# A minibinder for a YbaB/EbfC family protein

The surface this binder covers is largely helical: a long helix near the target's amino terminus, and a hydrophobic patch formed with later helices and loops. The target is a YbaB/EbfC DNA-binding family protein from Virgisporangium aurantiacum, and the binder is an 82-residue chain with a leading loop and two helices.

Target sequence: MEKTVPDNRQELESIHAEYERTKAAIGGAQAGVLADSTTVTSKNRELSVTVDGRGELTGIAFRTRSYRTMSPTELATLLVDTIRAARRESLGKVAAAFESVLPAGLPLLDIMSGPIDVDTMMSDAVAKIMRERQRS

Starting binder: SSKKILIYDFYILIVVFLMYMKKFTKDFLKEEYEDIQKKLYEVSKEYNESDDEEEKEDLAEAYNELEIMLDDIISLQKKYDD

In silico complex, binder last:
Amino acid sequence: MEKTVPDNRQELESIHAEYERTKAAIGGAQAGVLADSTTVTSKNRELSVTVDGRGELTGIAFRTRSYRTMSPTELATLLVDTIRAARRESLGKVAAAFESVLPAGLPLLDIMSGPIDVDTMMSDAVAKIMRERQRS
Amino acid sequence: SSKKILIYDFYILIVVFLMYMKKFTKDFLKEEYEDIQKKLYEVSKEYNESDDEEEKEDLAEAYNELEIMLDDIISLQKKYDD
């Protein structure tokens, strides 16, 4: 006679707990990143650019009067290059913050970079991570 | 050929990831609910067909344990309802 109820109780609780833990960790990382800004100094060190946690430009500061001797083209190029550098650095901080709190083995950048059936790839990746975390 | 990744794309993917984790949890709970219901039906049928009092006592105990598991699953499912 089948006499024992299957012991899935620990598995149920583990999967639920992993979802809640990951949700809380992501929320904390997001709050930290959104509260942080990034300032990058231009290559010639004559100006700096600040972007917020969303990568939006919030400030440009001229550290010297060198802009008075630059052509408009030189100044515009320096600004564009510096803004791009600030946004790139901001993105790197965002990626690092979330990588530190996500379960190991979720390749978000690979998912974003590939030719993607996002639904299938995301579902498979989550299932693998959730069941692997359950077994440890 | 290389793709630009924007900050907003990364935030969107994080939200999508959490949506898939929630869906995985809900789907797992639904599968366990259905499995337990099937086992309750099978145990009830065996109980009604049995002439052995010791077997019937074991089946009644199993039925009770399955009901407890089902109540636990229902409680967890409620945390994922809107």

Every structure and every effect on binding here is a computed estimate, not a measurement. Each trial mutates the current lead, initially the starting binder. Mutations come together, so their individual roles can only be inferred. Positions always refer to the binder.

## Along the two helices

Do E to I at position 46, M to R at 69 and Y to A at 80 strengthen binding? No, predicted binding weakens. The arginine gains a salt bridge to target D7 but sits near the like-charged R9. Alanine gives up the tyrosine's hydrogen bond to target H16 and its contact with Y19, a plausible cost. Position 46 makes no lasting contact either way.

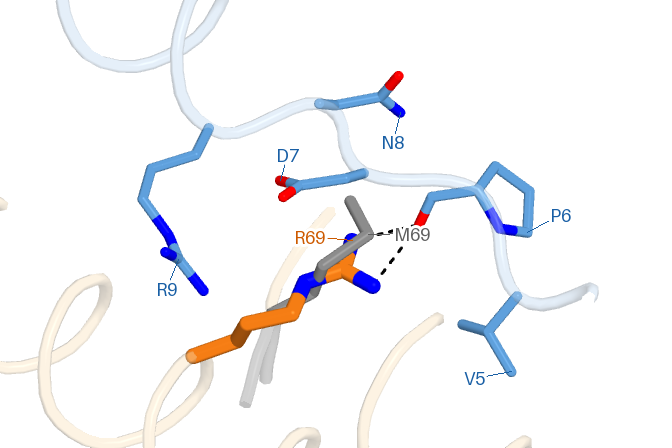
M to R at position 69 near target P6, D7 and R9, with the old side chain gray, the new one orange and the target blue. Only one of the repeated predictions is pictured each time, with dashes for its possible hydrogen bonds; the text counts only contacts that most of the models share.

Would you say L to M at position 13, L to I at 18 and F to I at 28 raise binding? They don't; the prediction falls sharply, with no reliable placement of the binder. The original residues meet target L108, I26 and I15, respectively. All replacements are hydrophobic, so shape may matter as much as greasiness.

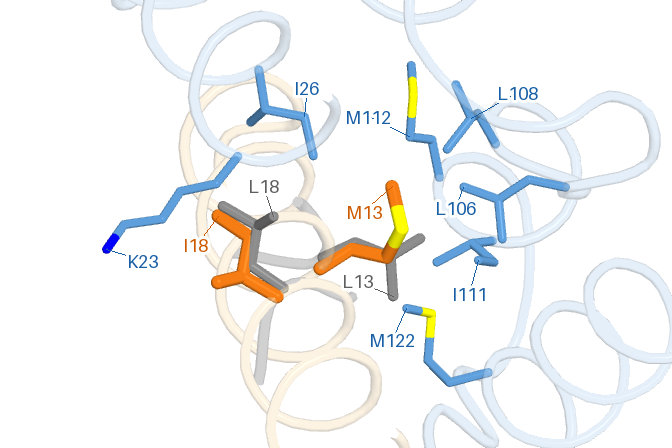
L to M at position 13 and L to I at 18, beside target I26, L108 and M112.

How does a variant with D to N at position 9, K to F at 22 and F to Y at 28 stack up against the current lead? Far behind in predicted binding. The old side chains touch target M112, Y19 and L12, respectively, but the new complex is too uncertain to explain the drop.

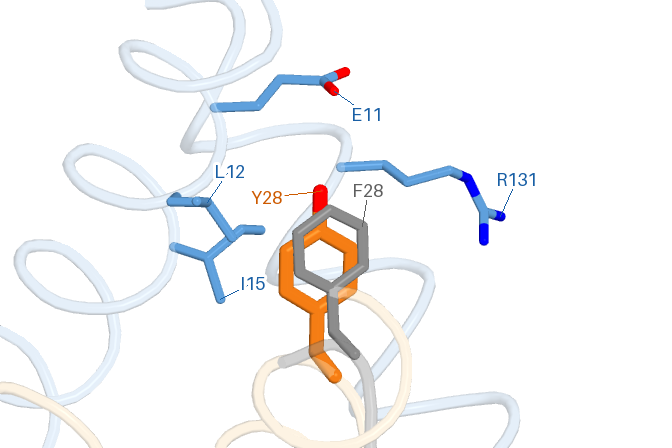
F to Y at position 28, with target E11, L12 and I15.

Do T to K at position 25, E to M at 32 and A to H at 62 tighten binding? No, it is predicted to be much weaker, and no dependable arrangement emerges. Lysine may bring unwelcome charge beside target I15, and methionine cannot reproduce glutamate's hydrogen bond to target N8.

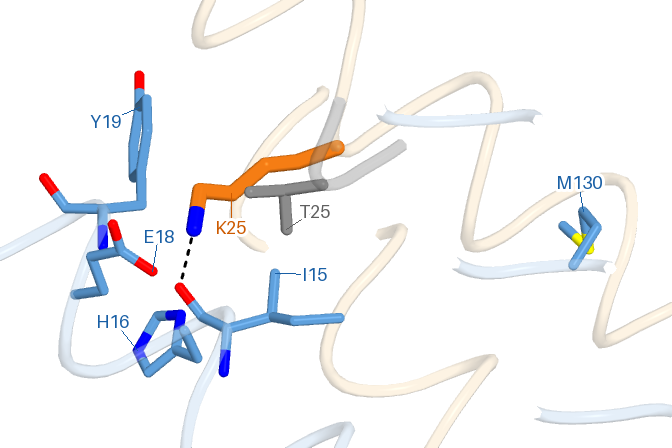
T to K at position 25, near target I15, H16 and Y19.

## The face of the first helix

Can you tell whether L to H at position 6, Y to F at 20 and T to L at 25 raise binding? They do in the model, and this variant becomes the current lead. Leucine extends threonine's contact with target I15 to H16 and Y19, plausibly burying more nonpolar surface. Phenylalanine loses a hydrogen bond to target D119 but stays against it and M122. Histidine only grazes target M112, while binder K79 gains a salt bridge to target E20.

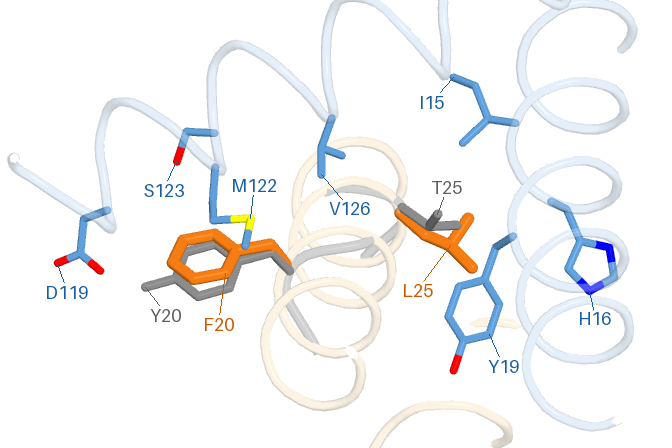
Y to F at position 20 and T to L at 25, with target I15, H16, Y19, D119 and M122.

Where do F to D at position 10, F to L at 17 and M to K at 69 leave the design? Far behind the current lead in prediction, without a trustworthy fit. Aspartate puts charge where a ring met target V94, F98 and L108, which is probably costly. Leucine offers less bulk to target L102 and V126.

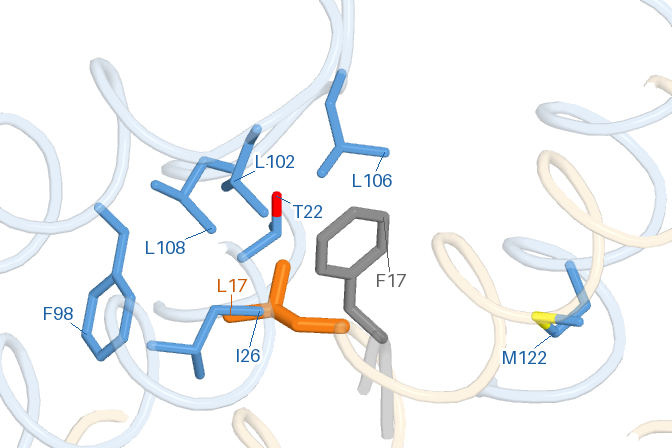
F to L at position 17, among target I26, L102, L106 and M122.

Do F to Y at position 17, L to Y at 25 and E to G at 65 strengthen binding? No, computed binding drops steeply. Tyrosine 17 loses target L106 and I129, perhaps because its hydroxyl suits this oily site poorly. Tyrosine 25 loses target Y19, and glycine may loosen the binder's second helix.

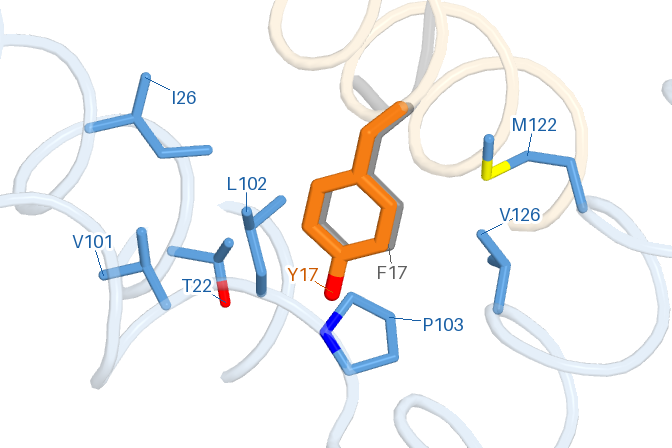
F to Y at position 17, with target I26, L102, P103 and V126.

Would you expect L to V at position 13, M to N at 21 and K to F at 39 to raise binding? They don't; they greatly lower the prediction. Valine keeps only target I111. Methionine spanned two target helices, from Y19 and T22 to V126 and M130, whereas short, polar asparagine keeps only Y19. Both apparently leave gaps. Position 39 still touches target P6.

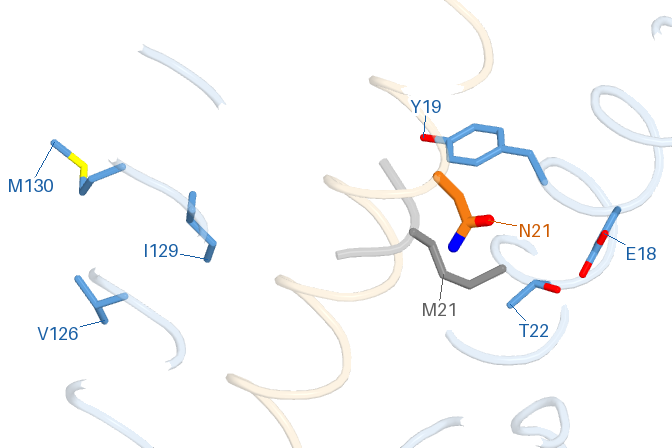
M to N at position 21, between target Y19, T22, V126 and M130.

## The leading loop and the helix flanks

How do Y to K at position 8, F to P at 10 and F to Y at 24 compare with the current lead? They come out ahead in predicted binding and are carried forward. Lysine gives up contacts with target R54 and E56, while the loop makes new hydrogen bonds, from binder I5 to the backbone of target I116 and from binder H6 to that of M112.

Proline, often comfortable at the start of a helix, keeps target V94, A95 and F98 and trades L108 for L91. It may help steer the loop. Tyrosine 24 retains the phenylalanine's partners.

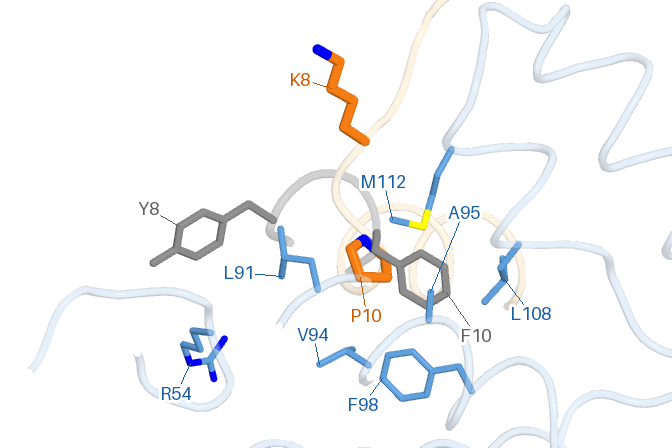
F to P at position 10 and Y to K at 8, with target R54, L91, V94, F98 and M112.

Do L to E at position 25, M to F at 69 and L to W at 76 improve binding? No, it is modelled as weaker. Glutamate hydrogen-bonds to target H16 but loses Y19, and the salt bridge to target E20 disappears. The new rings add contacts with target N8 and E13, apparently too little to compensate.

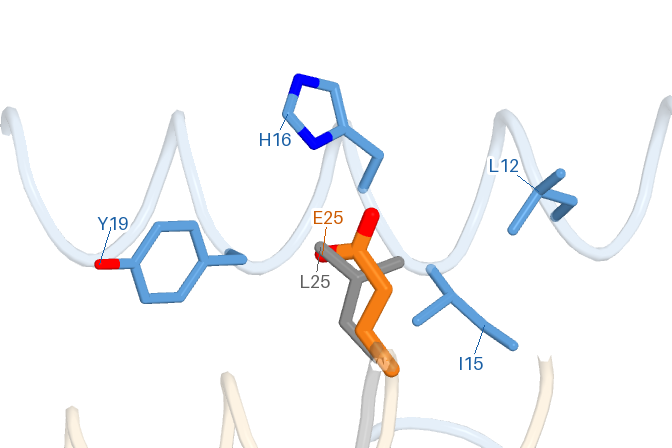
L to E at position 25, beside target I15, H16 and Y19.

What do you think: do F to H at position 20, E to R at 32 and E to Y at 65 raise binding? They don't; predicted binding falls a long way. Histidine loses hold of target D119 and M122, arginine loses the hydrogen bond to N8, and tyrosine cannot keep a salt bridge to R9. The losses span both ends of the interface.

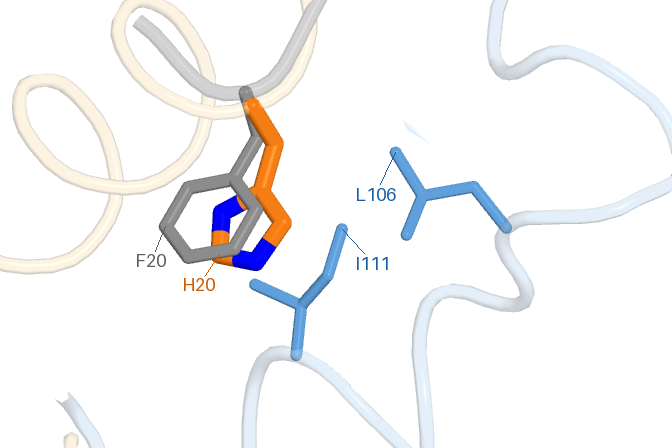
F to H at position 20, with target L106 and I111 and the old binder overlaid on the new pose.

How does the variant with K to F at position 4, Y to R at 24 and L to F at 29 measure up? It trails the current lead badly in predicted binding. Arginine loses target I15 and A127, suggesting that a ring bridges these helices better. Position 4 loses target P115, while 29 still meets L12.

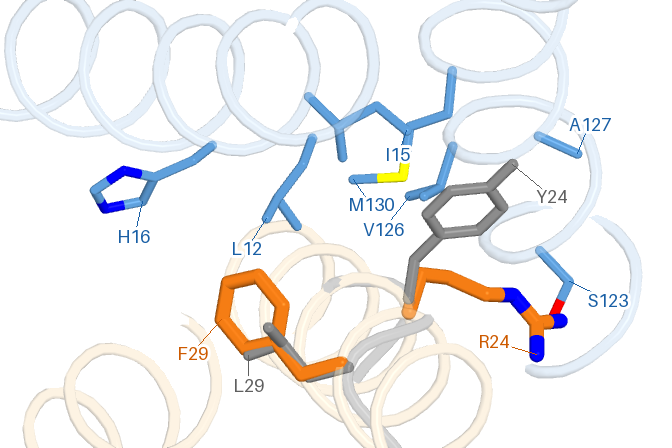
Y to R at position 24 and L to F at 29, with target L12, I15, V126 and M130.

## The hydrophobic patch and the long helix

Do I to M at position 7, L to V at 13 and F to M at 28 strengthen binding? No, the model has it much weaker. Valine reaches only target L108, and methionine 28 loses I15. Binder H6 also loses its hydrogen bonds to the target's backbone, so the loop may be slipping.

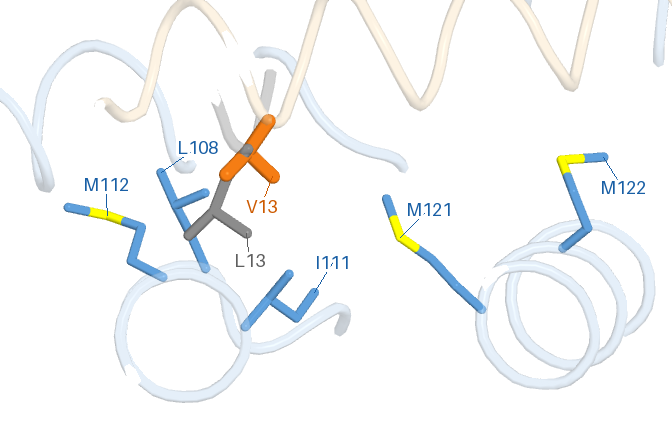
L to V at position 13, near target L108, I111 and M112.

Would you say K to W at position 3, I to L at 14 and Y to Q at 24 raise binding? They don't; the prediction plunges, leaving the binder's placement uncertain. Isoleucine nestled among target I26, F98, L102 and L108, where different branching may fit poorly. Glutamine also removes the ring beside target I15.

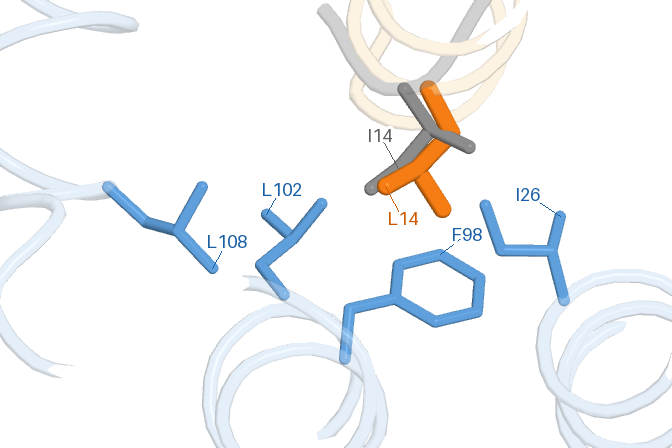
I to L at position 14, among target I26, F98, L102 and L108.

Where do L to M at position 13, L to Q at 18 and F to W at 28 stand against the current lead? Far behind in computed binding, with the binder docked differently. Position 28 moves from target L12 and I15 to the area around I26, formerly covered by leucine 18. Added bulk and lost hydrophobic contact could both contribute.

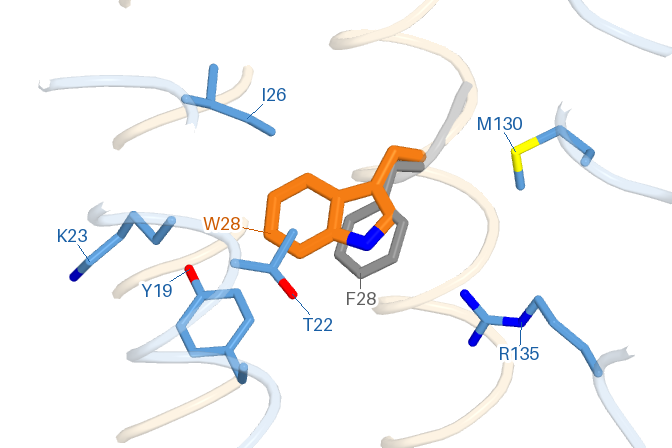
F to W at position 28, with target Y19, T22, K23 and I26 and the old binder overlaid on the new pose.

Do K to R at position 8, L to F at 18 and L to H at 76 tighten binding? No, expected binding is far weaker, and the model settles on no credible complex. Phenylalanine may crowd target T22, K23 and I26, while histidine makes a more polar partner for target L12.

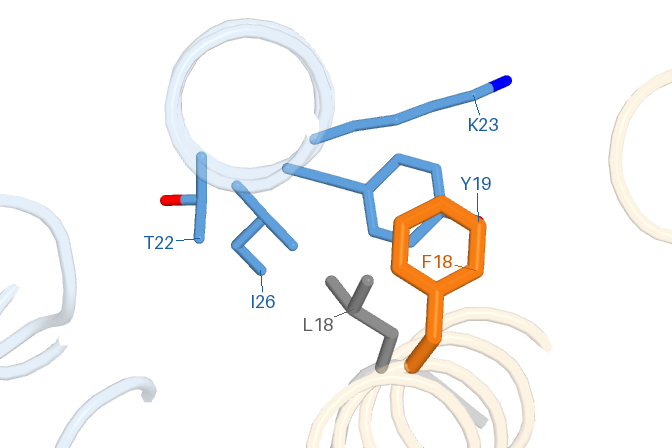
L to F at position 18, beside target T22, K23 and I26.

## What the target asks of a binder

The best design comes from the ninth trial and carries H6, K8, P10, F20, Y24 and L25. Its predicted binding is far better than the starting binder's, and its interface is confidently modelled.

Final binder: SSKKIHIKDPYILIVVFLMFMKKYLKDFLKEEYEDIQKKLYEVSKEYNESDDEEEKEDLAEAYNELEIMLDDIISLQKKYDD

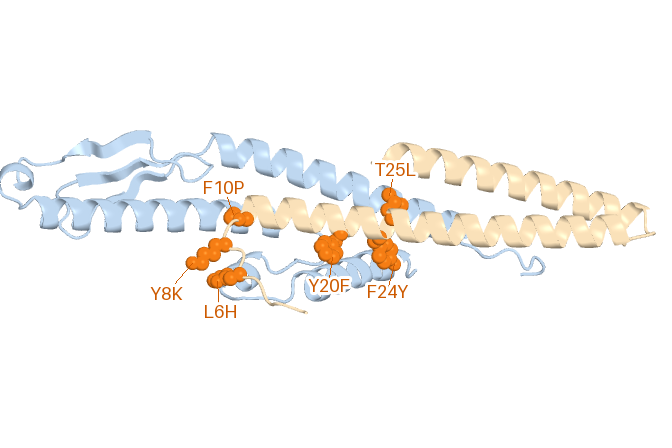
The final complex, with the target pale blue, the binder pale orange and the mutated side chains as orange spheres.

The predictions favor a continuous nonpolar face on the binder's first helix. Binder P10, Y11, L13, I14 and F17 cover the patch around target F98, L102 and L108. Binder L18, F20, M21, Y24, L25 and F28 continue along the target's helices, with a long hydrophobic chain at 21, rings at 20, 24 and 28, and leucine at 25.

At the edges, they favor polar partners: binder I5 and H6 hydrogen-bonding to the target's backbone, and binder E32, E65, K79 and Y80 meeting target N8, R9, E20 and H16, respectively.

They argue against charge at positions 10, 24 and 25, polar replacements at 18 and 21, and even modest changes of shape at 13, 14, 17, 18 and 28. Each of these warnings rests on mutations made in groups.